The target was a DUF2271 domain-containing protein from Pseudomonadota, and the starting design was an 80-residue minibinder.

Target sequence: MKLITSGLMAVATFASFAQVQAADLSVSIEIPELDVAEYHKPYVAVWIEDDRNQVVSNLAVWYDVDMRNAEGEKWLKDMRQWWRRSGRSLEMPVDGVSGATYGPGAYELEFTPGKAPLADLKPGDYRLRVEAAREVGGRELINIPFSWPQSSEKKLEEQGSSELGAIELTIKP

Starting design: QQQQPLTDDDLDAFEDFMLALDENDPDFPRRLRRFLRANNLSEEHVRAFLRYAARNRDQLSPRGARAFERFRRLYRRLQQ

The design sat against an arginine-rich helical stretch of the target and a neighbouring strand and loop. On its first helix, Asp8, Asp12, Glu15 and Asp16 formed salt bridges among target Arg80, Arg84, Arg85 and Arg139. A loop and the start of its fourth helix, residues 58 to 63, reached target Trp75, Lys77, Asp78, Trp83 and Gly137. Below, residues numbered under 70 are the binder's and higher ones the target's.

All structures were computer models, and all effects on binding were predicted from their interfaces rather than measured. Each trial was compared with the incumbent, the best design up to that point.

## Trial 1: position 12

Aspartate 12, which packed against target Gln81 and paired with Arg139, was changed to glutamate. The modelled interaction became much weaker, and no reliable pose emerged. Since the charge was unchanged, the longer side chain may have fitted poorly.

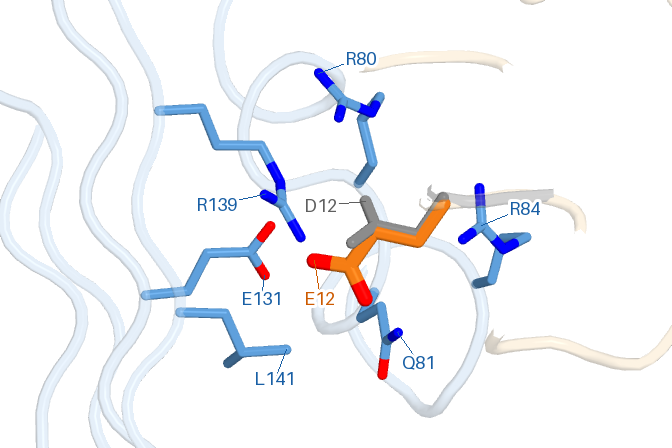
Aspartate 12 to glutamate, overlaid on the earlier pose near Gln81 and Arg139, with the old side chain gray, the new one orange and target residues blue. Dashes in these pictures mark polar contacts in a single prediction; the text counts only contacts that most of the models share.

## Trial 2: positions 12 and 16

Aspartate 12 to glutamine was combined with aspartate 16 to glutamate, altering both partners of target Arg139. The variant was expected to be a far weaker binder. It could not be placed with confidence, and the effects of lost charge and added length could not be separated.

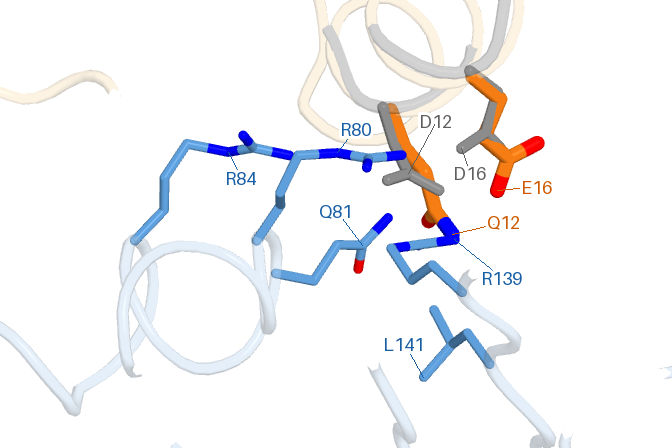
Aspartate 12 to glutamine and aspartate 16 to glutamate, overlaid on the earlier pose near Gln81 and Arg139.

## Trial 3: positions 12 and 61

Aspartate 12 to proline came with serine 61 to glutamate; the serine had packed on target Trp75 and hydrogen-bonded to Asp78. Together they were expected to reduce affinity sharply, and the pose was uncertain. Proline could have disrupted the helix, or glutamate could have repelled Asp78.

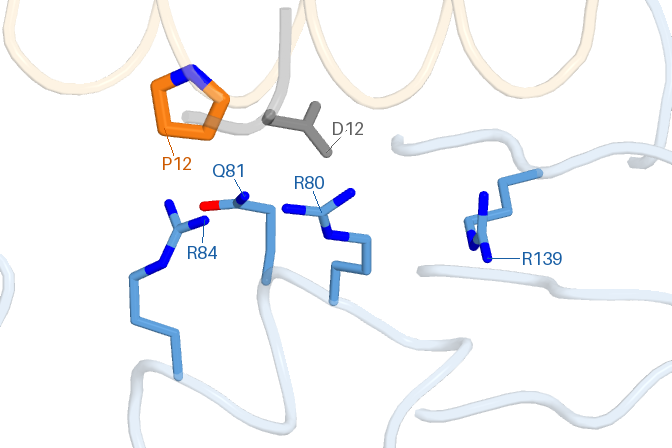
Aspartate 12 to proline, with target Arg80, Gln81, Arg84 and Arg139.

## Trial 4: position 11

Leucine 11, resting on target Arg84, was changed to isoleucine. Predicted affinity was essentially unchanged, and the incumbent stayed. Isoleucine packed on the same arginine, although Glu15 lost its salt bridge there. Either aliphatic shape appeared adequate.

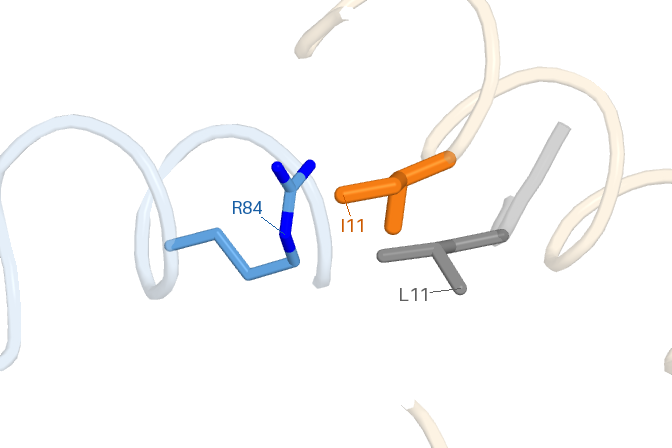
Leucine 11 to isoleucine, beside target Arg84.

## Trial 5: position 60

Leucine 60, a loop residue that only grazed target Lys77, was changed to phenylalanine. The modelled interaction became much stronger, and this variant became the incumbent. Phe60 packed on Arg80, probably because a broad aromatic ring suits an arginine's flat, charged end and aliphatic stem.

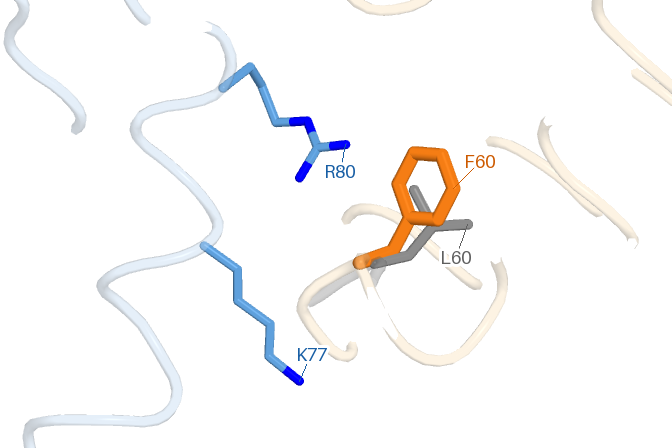
Leucine 60 to phenylalanine, with target Lys77 and Arg80.

## Trial 6: position 63

Arginine 63, hydrogen-bonded to the backbone of target Gly137, was changed to asparagine. The mutation was expected to reduce affinity. Asn63 only brushed Asp78, and Asp12 stopped packing on Arg139. Asparagine was presumably too short to reach the target loop.

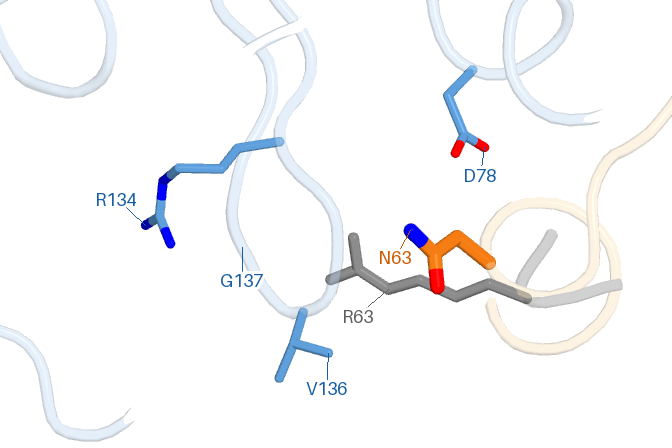
Arginine 63 to asparagine, with target Asp78, Arg134, Val136 and Gly137.

## Trial 7: positions 12 and 16

Aspartate 12 to glutamate was paired with aspartate 16 to asparagine. In the incumbent, both formed salt bridges with target Arg139, and Asp12 also engaged Gln81 and Arg84. A much weaker binder was predicted. Glu12 kept the polar contacts but not the packing on Arg139, while Asn16 offered that arginine only a hydrogen bond. Asp8 and Asp9 also lost hydrogen bonds. Either mutation could have contributed.

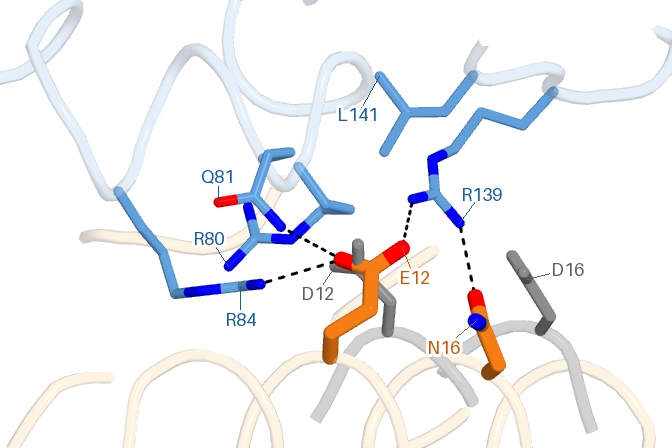
Aspartate 12 to glutamate and aspartate 16 to asparagine, near target Gln81, Arg84 and Arg139.

## Trial 8: position 63

Arginine 63 to glutamate reversed the charge of the residue bonded to target Gly137. The modelled interaction weakened greatly, leaving no dependable pose. Glutamate cannot donate a hydrogen bond to a backbone carbonyl, and it may also have been repelled by Asp78.

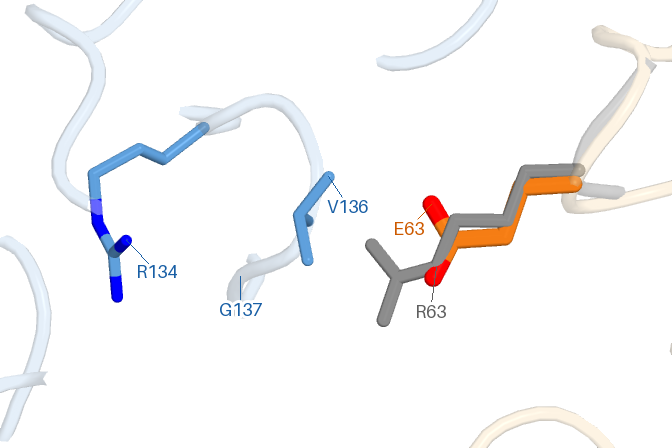
Arginine 63 to glutamate, overlaid on the earlier pose near target Arg134, Val136 and Gly137.

## Trial 9: position 63

Arginine 63, the link to target Gly137, was next changed to threonine. This was expected to give a weaker binder. Thr63 made only glancing contact with Trp75, again suggesting insufficient reach. Target Arg80 gained salt bridges with Asp12 and Asp16 but lost the Gln59 hydrogen bond and the Phe60 packing.

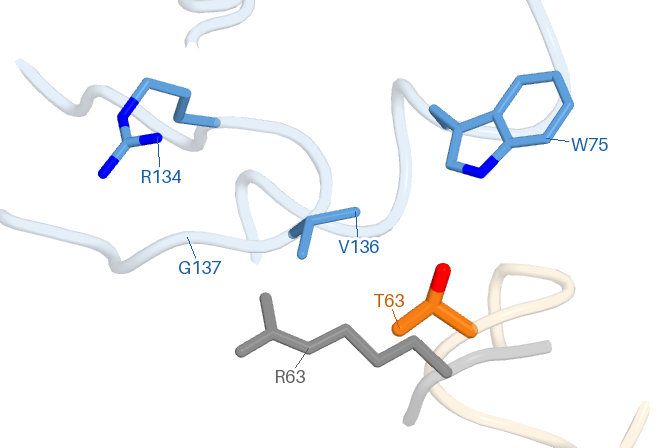
Arginine 63 to threonine, with target Trp75, Arg134, Val136 and Gly137.

## Trial 10: positions 8 and 15

Aspartate 8 to asparagine was combined with glutamate 15 to histidine. Both acids had paired with target Arg84, Asp8 also with Arg85 and Glu15 with Arg80. Predicted affinity fell steeply, and no convincing pose was found. Removing negative charge opposite these arginines was the likely cause, though neither mutation was isolated.

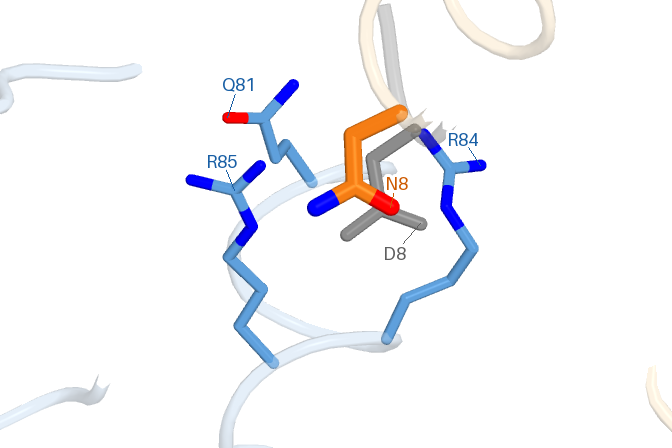
Aspartate 8 to asparagine, overlaid on the earlier pose near target Gln81, Arg84 and Arg85.

## Trial 11: positions 12 and 60

Aspartate 12 to leucine came with phenylalanine 60 to methionine. The aspartate had bonded to target Gln81, Arg84 and Arg139, and the ring had lain against Arg80. The pair was expected to enhance affinity, and both were carried forward.

Leu12 packed on Arg80, Gln81 and Arg139, whereas Met60 scarcely met Lys77 and Arg80. Arg63 gained a hydrogen bond to the Arg134 backbone, while Asp8 lost its bonds to Arg84 and Asp9 its bond to Gln81. The contacts suggested leucine as the source of the gain, but this trial alone could not establish that.

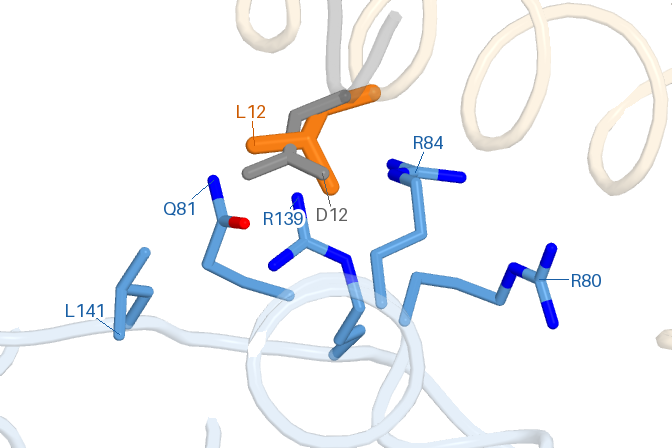
Aspartate 12 to leucine, among target Arg80, Gln81, Arg84, Arg139 and Leu141.

## Trial 12: position 60

Methionine 60, in marginal contact with target Lys77 and Arg80, was returned to phenylalanine. The modelled interaction grew stronger, giving a new incumbent. The ring again packed on Arg80. This design differed from that of trial 5 only by Leu12, which could therefore be credited with a gain of its own, probably from covering the nonpolar stems of the surrounding side chains.

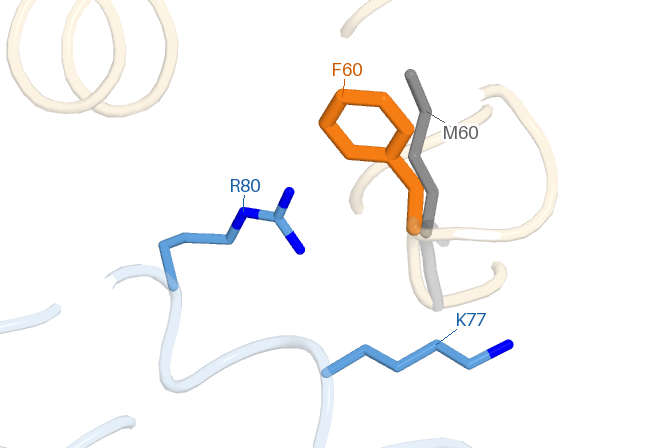
Methionine 60 to phenylalanine, with target Lys77 and Arg80.

## Trial 13: positions 12 and 63

Leucine 12 to glutamate was combined with arginine 63 to asparagine. Leu12 had packed on target Arg80, Gln81 and Arg139, while Arg63 had bonded to the Arg134 and Gly137 backbones and lain against Val136. The variant was expected to be a much weaker binder. Glu12 paired and packed with Arg139, Asn63 turned to Trp75 and Asp78, and Asp8 lost its hydrogen bond to Gln81. The new contacts apparently did not replace the old.

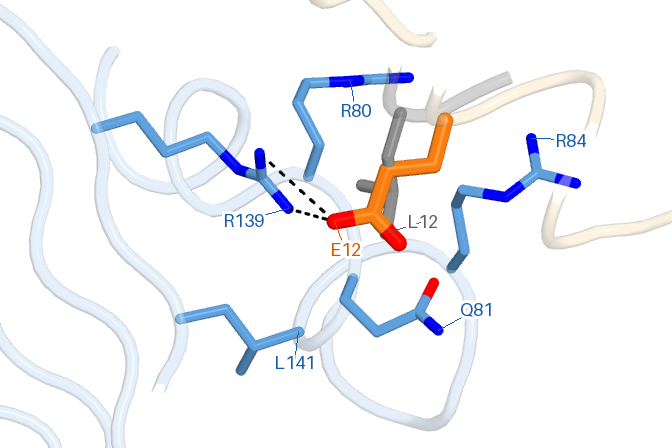
Leucine 12 to glutamate, near target Arg80, Gln81 and Arg139.

## Trial 14: positions 11 and 12

Leucine 11 to isoleucine accompanied leucine 12 to glutamate, altering the packing on target Arg84 and on Arg80, Gln81 and Arg139, respectively. A large reduction in affinity was predicted. Ile11 still lay on Arg84, but Glu12 only hydrogen-bonded to Gln81. Asp8 lost its bond to Gln81 and Glu15 its packing on Arg80, while Arg63 paired with Asp78. Given trial 4, glutamate was the likelier cause.

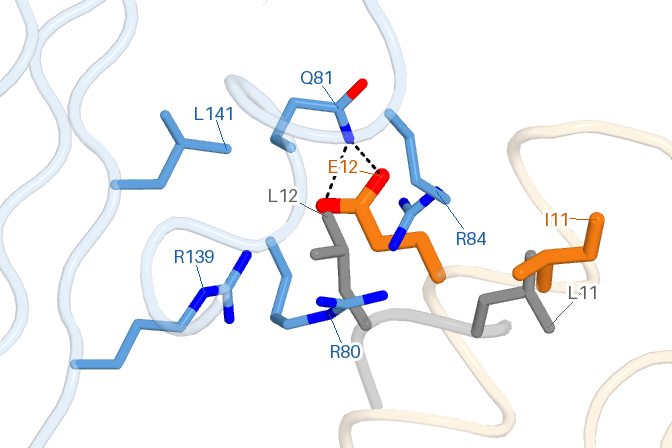
Leucine 11 to isoleucine and leucine 12 to glutamate, near target Arg80, Gln81, Arg84 and Arg139.

## Trial 15: position 63

Arginine 63, which contacted target Arg134, Val136 and Gly137, was changed to asparagine, now alongside Leu12. The modelled interaction got weaker. Asn63 packed only on Trp75, consistent with a need for a long hydrogen-bond donor here.

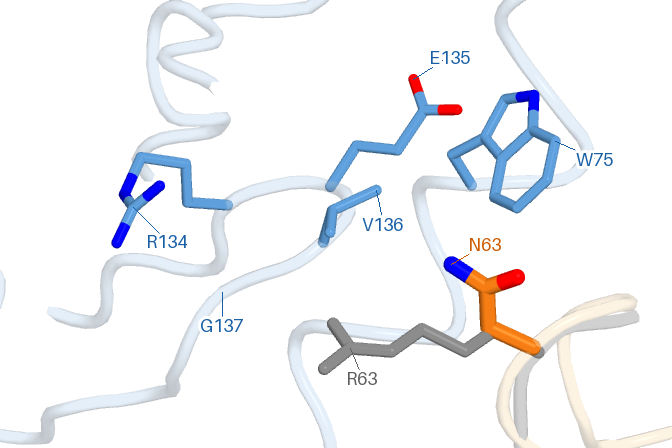
Arginine 63 to asparagine, with target Trp75 and residues Arg134 to Gly137.

## Trial 16: position 8

Aspartate 8 was changed to alanine. It had formed salt bridges with target Arg84 and Arg85 and had both packed against and hydrogen-bonded to Gln81. The mutation was expected to reduce affinity greatly. Ala8 merely skimmed Gln81 and Arg85, suggesting that the carboxylate anchored this end of the helix.

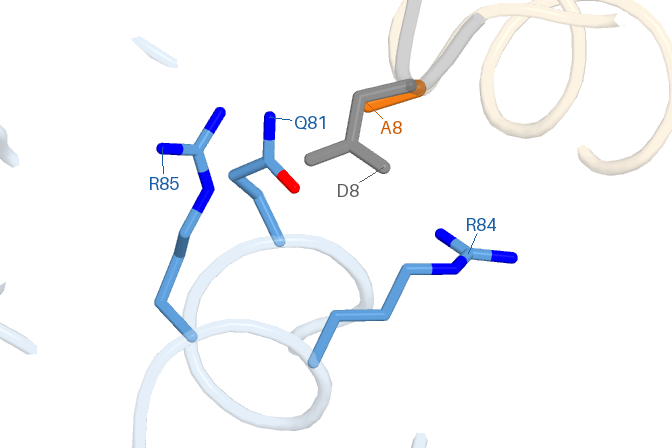
Aspartate 8 to alanine, with target Gln81, Arg84 and Arg85.

## Trial 17: position 16

Aspartate 16, paired with target Arg139, was changed to asparagine. The result was expected to be a far weaker binder. Asn16 hardly reached Arg139. Asp9 replaced Asp8 in bonding to Gln81, and Pro62 left Lys74. Since the two side chains are nearly the same size, the lost charge probably mattered most.

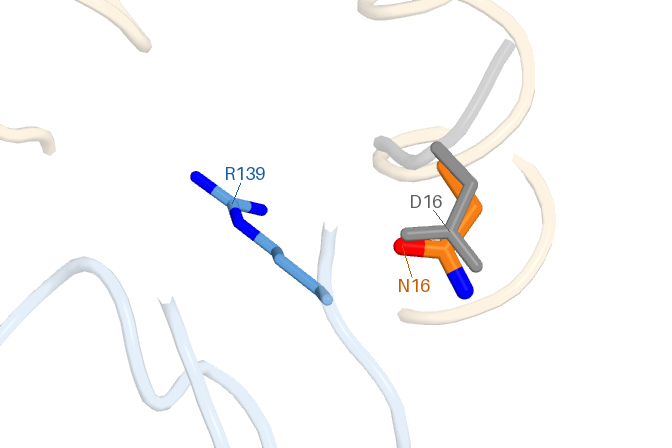
Aspartate 16 to asparagine, beside target Arg139.

## Trial 18: position 12

Leucine 12, packed among target Arg80, Gln81 and Arg139, was changed to glutamate alone. The modelled interaction became far weaker. Glu12 engaged Gln81 and paired with Arg85 instead, while Asp8 lost its bond to Gln81 and Pro62 its packing on Lys74. Glutamate had also fared worse than aspartate, so its length and charge together probably suited this spot poorly.

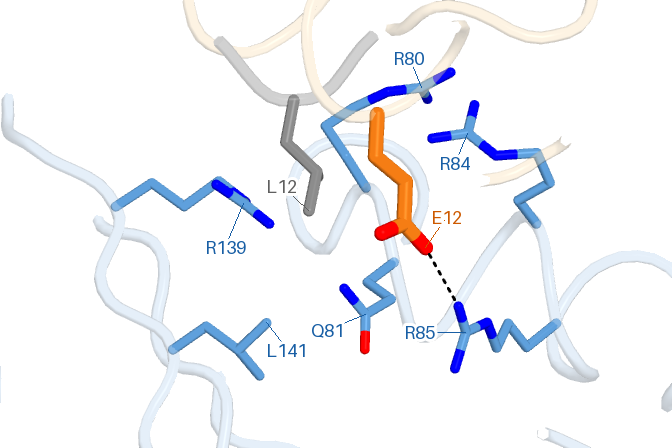
Leucine 12 to glutamate, with target Arg80, Gln81, Arg84, Arg85 and Arg139.

## The best design and the target's preferences

The best design came from trial 12 and carried aspartate 12 to leucine and leucine 60 to phenylalanine. Its interface was modelled with confidence, and it was expected to be a much stronger binder than the start.

Final design: QQQQPLTDDDLLAFEDFMLALDENDPDFPRRLRRFLRANNLSEEHVRAFLRYAARNRDQFSPRGARAFERFRRLYRRLQQ

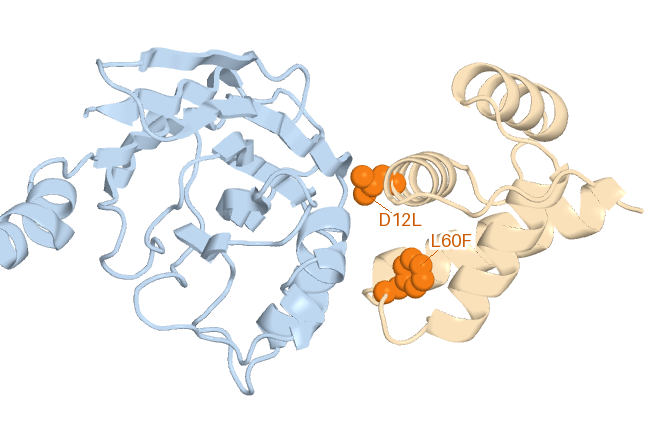
The final complex, with the target pale blue, the binder pale orange and side chains that differ from the start as orange spheres.

The predictions favored a binder that met the target's arginines with both charge and nonpolar packing. They favored aspartate at position 8, facing Arg84 and Arg85, and at 16, facing Arg139. Between these, leucine at 12 did best against Arg80, Gln81 and Arg139. Position 60 preferred an aromatic ring on Arg80, and 63 an arginine long enough to reach the Arg134 and Gly137 backbones. Position 11 accepted leucine or isoleucine. Glu15 and Ser61 also made polar contacts, but were never mutated alone.

The predictions argued against neutralizing Asp8 or Asp16, replacing Phe60 with leucine or methionine, placing a short or acidic residue at 63, and putting glutamate at 12, even where it formed a salt bridge.